Researcher: The target is a PadR family transcriptional regulator.

Target sequence: MNTQLKKGILELCVLSVISKHDSYGYEIIDQIKDKIPMSEGTIYPMLRRLKNDKYLEDYTEQSESGPSRKYYKITDEGKKYLHSQLEDYKKLVESVKVLLEEGF

Starting minibinder sequence: DEAEELEDEVQYLQDKARFLAKKKGNRRARRALRRFVRAVLGPGAADGEDDSDDDYQAVLAQPAKEPRKVRRAARTFRRDLREARAAQ

Computed backbone of the complex, before any changes:
Amino acid sequence: MNTQLKKGILELCVLSVISKHDSYGYEIIDQIKDKIPMSEGTIYPMLRRLKNDKYLEDYTEQSESGPSRKYYKITDEGKKYLHSQLEDYKKLVESVKVLLEEGF
Amino acid sequence: DEAEELEDEVQYLQDKARFLAKKKGNRRARRALRRFVRAVLGPGAADGEDDSDDDYQAVLAQPAKEPRKVRRAARTFRRDLREARAAQ
Repeated sequence: MNTQLKKGILELCVLSVISKHDSYGYEIIDQIKDKIPMSEGTIYPMLRRLKNDKYLEDYTEQSESGPSRKYYKITDEGKKYLHSQLEDYKKLVESVKVLLEEGF
Repeated sequence: DEAEELEDEVQYLQDKARFLAKKKGNRRARRALRRFVRAVLGPGAADGEDDSDDDYQAVLAQPAKEPRKVRRAARTFRRDLREARAAQ
């Protein structure tokens, strides 16, 4: 399958997960891995890229009873990006369904 | 850059090991993490039960300082975690 398309879909999934709850990287992987085939090693470079693009920010949460982890929080710019990309994805999916059904 | 990519992988492997060790009770993953930390920071590291936050951050600093050492240790760590997960 097209690697650029799959990467774009995975990015939407990652942002969607974080938009619901601030998350650390492996927590995101755990939520997605049973639904979408993926290389787990691709998530952390993606998180770094999304942070560099200002769609995410990170912070370290220290716990009294456990180890600290780097959490990611979606920014306002990230929410706008996510919503815009979801709309584009929905339009693409609908167009593809029409074309495949009609034989084009 | 190569150092950033290695840092990302090290963060991934440490987070994965901690997840398996604590949430799934995976003793092999805990042991693999301890072995990795010692390989990267030296034999005195990871001696206590609370090797958590200080060691975690110290390890994340090493890709920029000693990338070949870290990359070599990470290859072993990745294999150990794959085997620990399969045994789960």

Modeller: All structures and binding outcomes here are computed predictions, not measurements.

Researcher: Is R18M, in the binder's first helix, likely to harm binding?

Modeller: No, it is predicted to help, and it becomes the baseline. The arginine lies against target P67 and hydrogen bonds to the backbone of target S68. Methionine gives up that bond but touches both P67 and R69, so a flexible, nonpolar side chain may suit this stretch better. Other shifts could contribute: binder Q11, D15 and Y56 gain contact with target K70, Y24 and S68, respectively, while binder D8 leaves target P45.

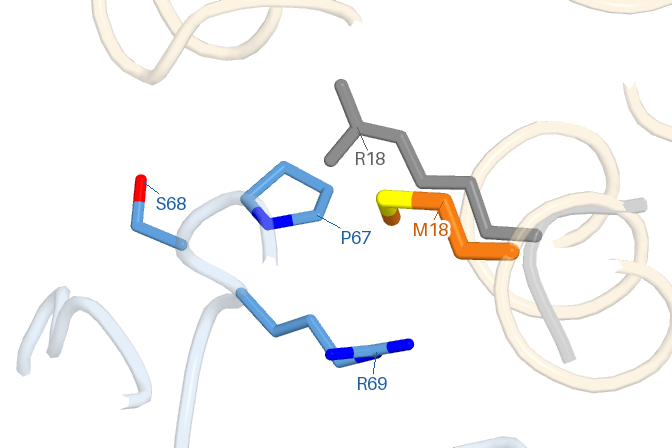
R18M is shown with target P67, S68 and R69, with the old side chain gray, the new one orange and target residues blue. Throughout, dashed lines are the polar contacts of just the one model drawn; some don't hold up in repeat predictions, and the text doesn't count them.

Researcher: What would you anticipate from R85E, in the fourth helix?

Modeller: Essentially no change in predicted binding, so R85 stays. The arginine hydrogen bonds to target Y26 and forms a salt bridge with target E40, but sits near the positive charge of target K33. Glutamate only grazes Y26, and binder Y56 and Q57 lose hydrogen bonds to the target. Relief of the repulsion may offset these losses.

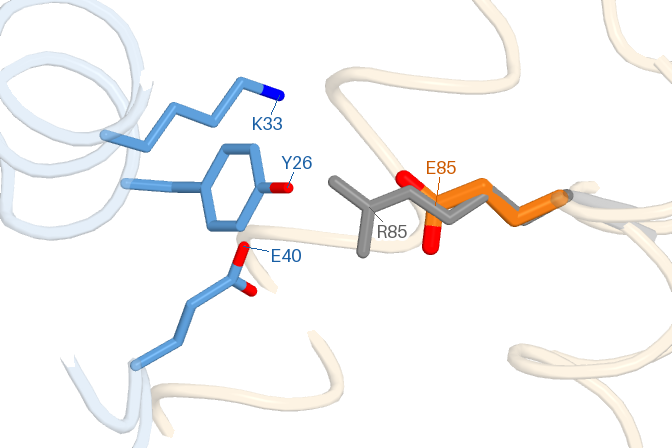
R85E is shown with target Y26, K33 and E40.

Researcher: Suppose D8Y were present in the first helix. Would this be a poorer binder?

Modeller: Yes, it is predicted to be far poorer. The aspartate rests against target Y44 and pairs with the charge of target R48. With tyrosine, the binder cannot be placed reliably, so its contacts are unknown. The site probably needs a small, acidic side chain.

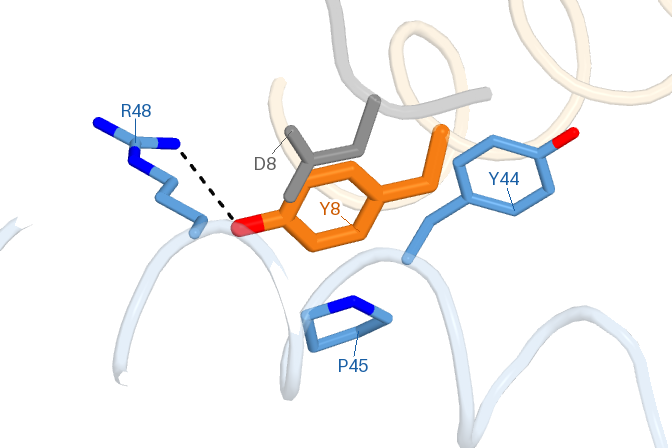
D8Y is shown with target Y44, P45 and R48.

Researcher: Is E4A, one turn earlier, likely to be harmful?

Modeller: No, the prediction is neutral, and the baseline stands. Binder E4 touches target R48 and makes a hydrogen bond with it involving the backbone. Alanine keeps the contact without the bond, and binder E7 loses its salt bridge to R48. These polar interactions appear dispensable.

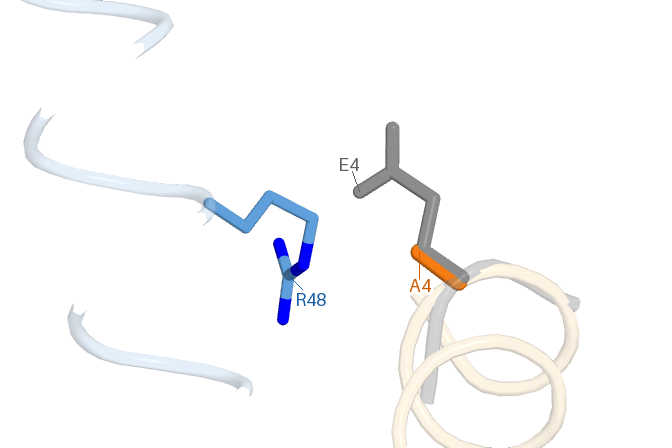
E4A is shown with target R48.

Researcher: If you tried D54L, in a binder loop, what would you expect?

Modeller: An improvement in predicted binding, so it joins R18M in the baseline. The aspartate has no consistent partner on the target, whereas leucine settles against target P67. Covering more of that nonpolar proline ring plausibly outweighs the loss of a hydrogen bond from binder Y56 to the backbone of target K70.

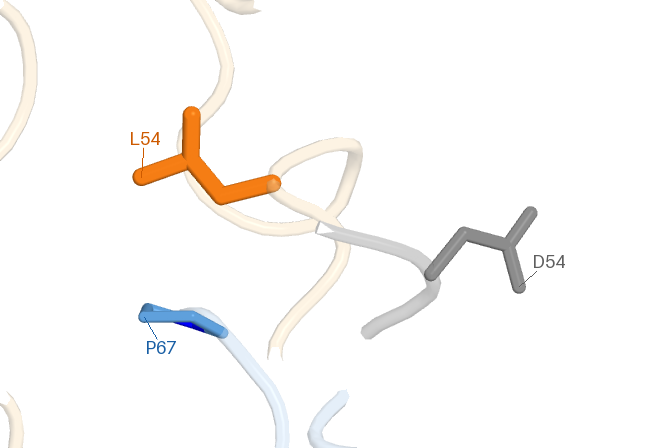
D54L is shown with target P67, with the old binder laid onto the new pose.

Researcher: Would F19P, in the first helix, make this a poorer binder?

Modeller: Yes, a much poorer one in the predictions. The phenylalanine lies against target Y26 and D30, while proline loses both and merely brushes target R69. Binder D15 also loses target Y24, binder D51 loses target P67, and binder Y56 shifts from R69 to P67. Losing the aromatic ring is a likely cause, and proline's tendency to disrupt helices may add to it.

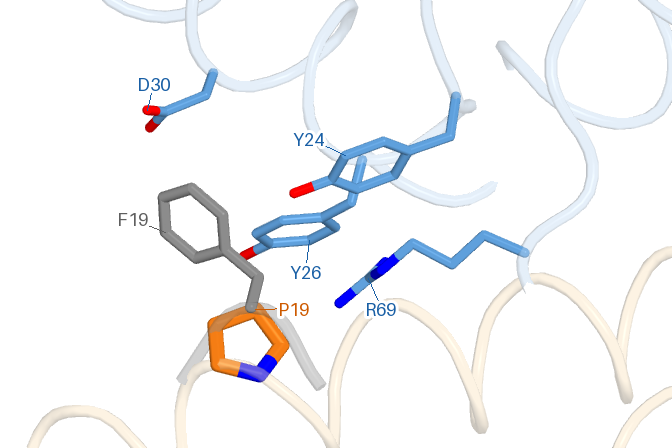
F19P is shown with target Y24, Y26, D30 and R69.

Researcher: Is Y12W, in the same helix, likely to hurt?

Modeller: No, it is expected to be neutral, and Y12 stays. The tyrosine touches target Y26, I29, E40 and Y44 and hydrogen bonds to E40. Tryptophan preserves all of this except the I29 contact, suggesting that another aromatic hydrogen bond donor can do the job.

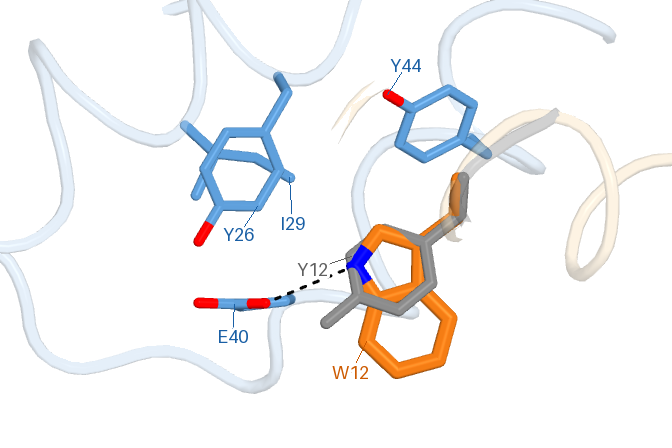
Y12W is shown with target Y26, I29, E40 and Y44.

Researcher: What outcome would you anticipate for E4W?

Modeller: A predicted decline. In this baseline, binder E4 forms a salt bridge with target R48. Tryptophan instead lies against target G41, Y44 and P45, while the backbone of binder A3 bonds to R48 and binder R85 loses its bond to target Y26. Since alanine is tolerated here, the likelier problem is a bulky ring changing how the binder sits.

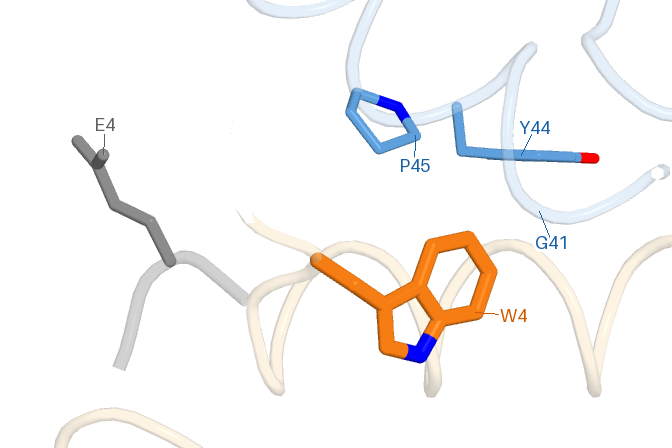
E4W is shown with target G41, Y44 and P45, with the old binder laid onto the new pose.

Researcher: Suppose the first helix carried D15H. Would binding be poorer?

Modeller: Yes, predicted binding is far poorer. Binder D15 nestles against target Y24 and Y44 and hydrogen bonds to Y44. Histidine leaves no trustworthy arrangement of the complex to inspect. My inference is that its ring cannot reproduce the fit and hydrogen bonding of a compact carboxylate.

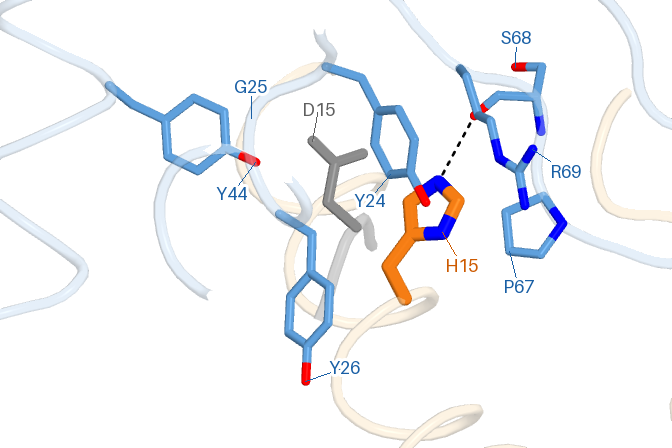
D15H is shown with target Y24, G25, Y26, Y44 and P67 through R69.

Researcher: Is L60F, in the third helix, likely to be harmful?

Modeller: Yes, the predicted harm is large. Leucine only skims target K70, and phenylalanine finds no lasting contact. Binder Y56 moves from target R69 to P67, and binder Q57 loses its hydrogen bond to target T60. The direct contacts do not explain so large a drop, though the ring might disturb this helix's position.

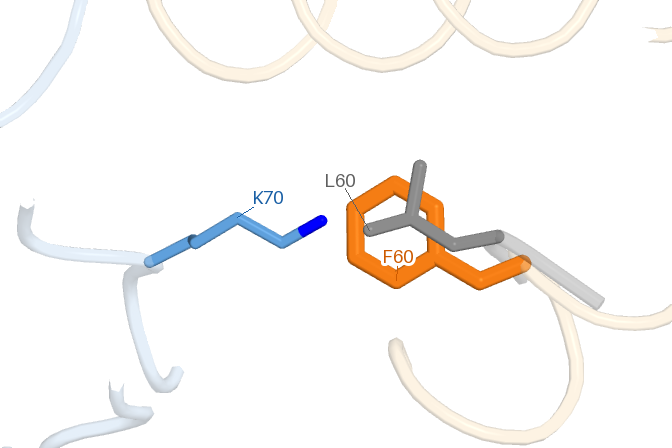
L60F is shown with target K70.

Researcher: What would you expect from K16S, in the first helix?

Modeller: A decline in modelled binding. Lysine lies along target Y26 and forms a salt bridge with target E40. Serine still touches Y26 but loses the bridge, while binder R85 loses its bond to Y26 and moves away from target K33. Lysine's reach, its charge or both seem useful.

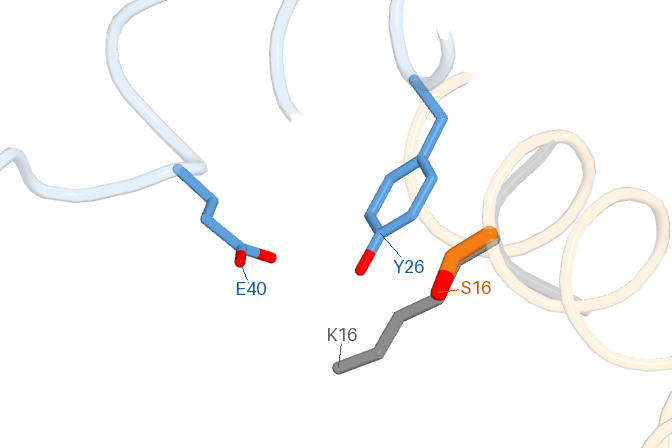
K16S is shown with target Y26 and E40.

Researcher: With F19V present, would the design bind more poorly?

Modeller: Yes, far more poorly, by prediction. Valine touches target Y24 and Y26 but lacks phenylalanine's contact with target D30. Binder D15 loses Y24, and binder R85 loses its bond to Y26. Together with the proline trial, this suggests that a small nonpolar side chain cannot replace the broad aromatic ring.

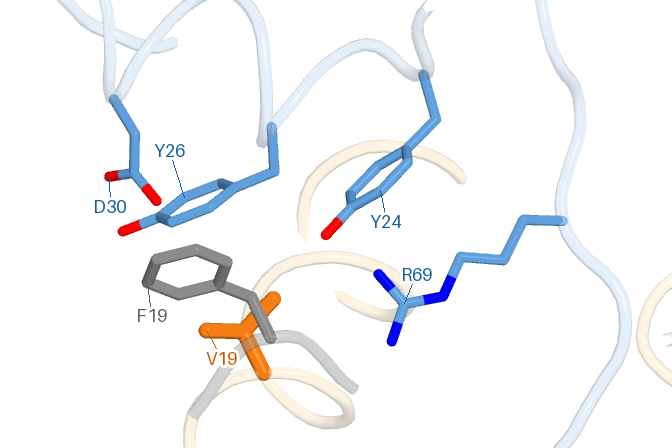
F19V is shown with target Y24, Y26, D30 and R69.

Researcher: Is D15V likely to damage binding?

Modeller: Yes, severe damage is predicted. As with histidine, the binder's position on the target is too uncertain to describe. Valine is close to aspartate in size but cannot hydrogen bond to target Y44 through its side chain, so compactness alone seems insufficient.

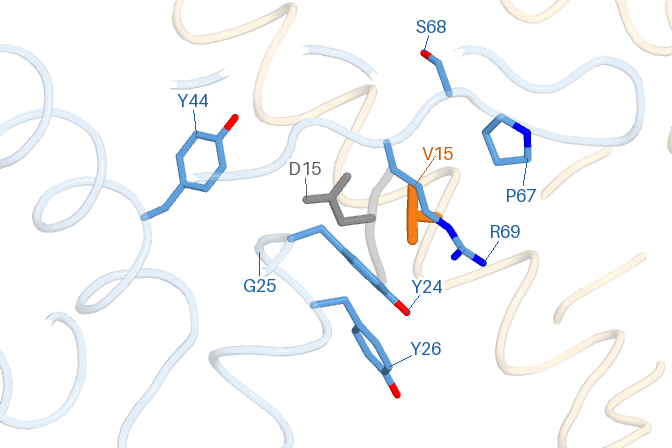
D15V is shown with target Y24, G25, Y26, Y44 and P67 through R69.

Researcher: If you tried M18L, what would you anticipate?

Modeller: Essentially the same predicted binding, so the baseline keeps methionine. Leucine touches target P67 and R69 just as methionine does. That supports a preference for a medium-sized nonpolar side chain, with no special need for sulfur.

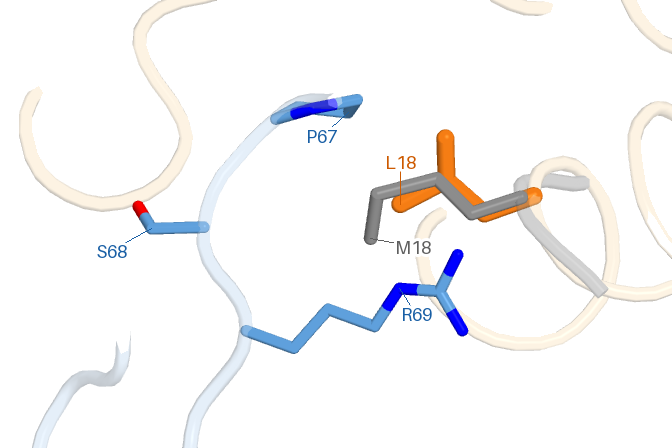
M18L is shown with target P67, S68 and R69.

Researcher: Suppose Y12H were present. Would the binder be poorer?

Modeller: No, it is predicted to be about as good, and tyrosine remains. Histidine keeps the contacts with target Y26, E40 and Y44, including the hydrogen bond to E40. Like tryptophan, it loses target I29 at little apparent cost. Binder R85's bond to Y26 also disappears, which suggests that this bond alone does not explain the earlier declines.

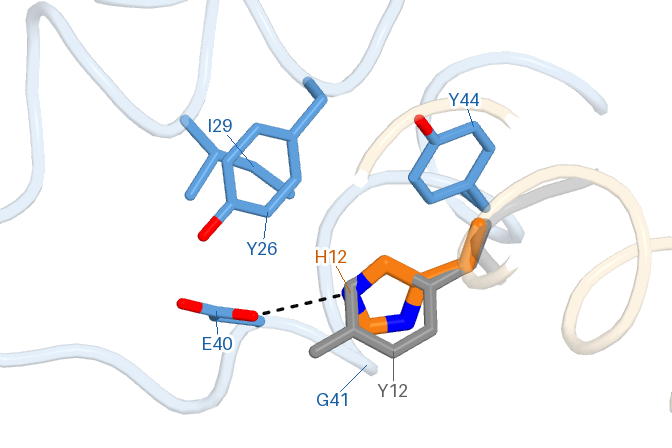
Y12H is shown with target Y26, I29, E40, G41 and Y44.

Researcher: Is E7Q, in the first helix, likely to be harmful?

Modeller: No, it is computed to be neutral and is not carried forward. Glutamate forms a salt bridge with target R48, whereas glutamine has no persistent target contact. Binder E4 and D8 also pair with R48, which may make this charge redundant.

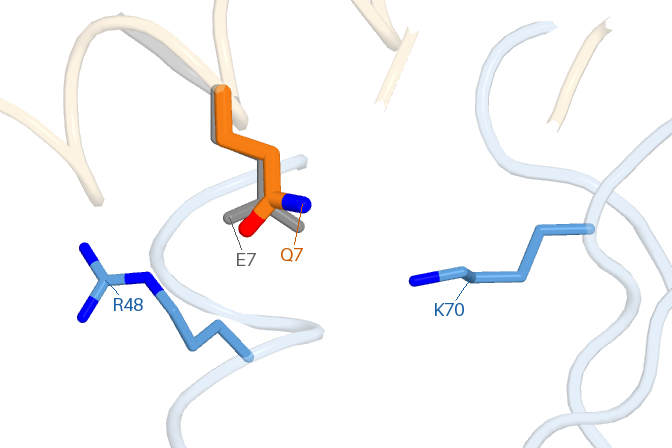
E7Q is shown with target R48 and K70.

Researcher: What would you anticipate from K22Y, farther along that helix?

Modeller: A predicted improvement, and it enters the baseline. Lysine hardly reaches target R69, while tyrosine lies against the target loop at S65, G66 and P67. A flat ring plausibly suits the accessible backbone around the glycine and the nonpolar surface of the proline.

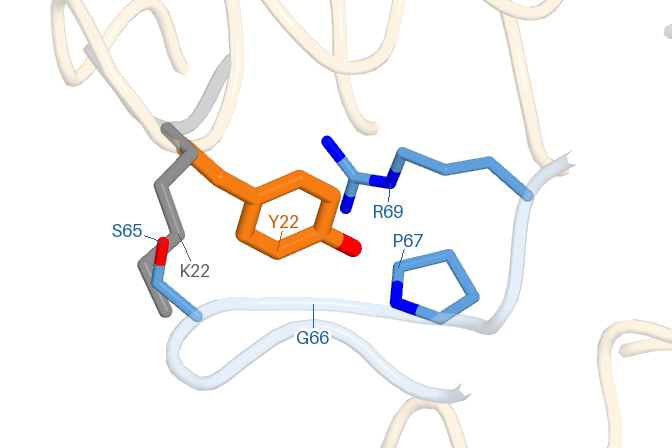
K22Y is shown with target S65, G66, P67 and R69.

Researcher: Which variant ranks best overall?

Modeller: The one with the mutations R18M+D54L+K22Y. It is predicted to bind far better than the start, and its interface is modelled with confidence.

Final sequence: DEAEELEDEVQYLQDKAMFLAYKKGNRRARRALRRFVRAVLGPGAADGEDDSDLDYQAVLAQPAKEPRKVRRAARTFRRDLREARAAQ

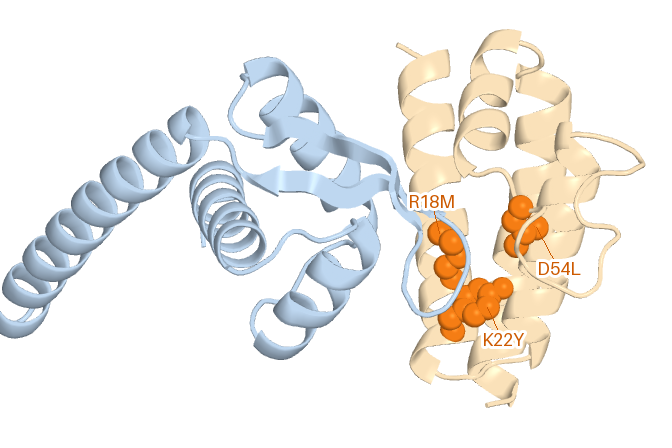
The whole final complex is shown with the target pale blue, the binder pale orange and the side chains of R18M+D54L+K22Y as orange spheres.

Researcher: What does this target want from a binder?

Modeller: The predictions favor an interface carried by the binder's first helix. They favor short acidic side chains at binder D8, beside target Y44 and R48, and at binder D15, which in the final model hydrogen bonds to target Y44 and the G25 backbone. Binder position 19 appears to need a large aromatic ring against target Y26 and D30, while position 12 accepts different rings that hydrogen bond to target E40. Lysine is preferred to serine at binder position 16, although its salt bridge is absent from the final model.

Around target P67, the predictions favor nonpolar or aromatic side chains over charged ones: methionine or leucine at binder position 18, tyrosine at 22 and leucine at 54. The charges at binder positions 4, 7 and 85 each seem dispensable. The changes to avoid, on these predictions, are bulky rings at binder positions 4, 8 and 60, replacing D15, and shortening K16 or F19.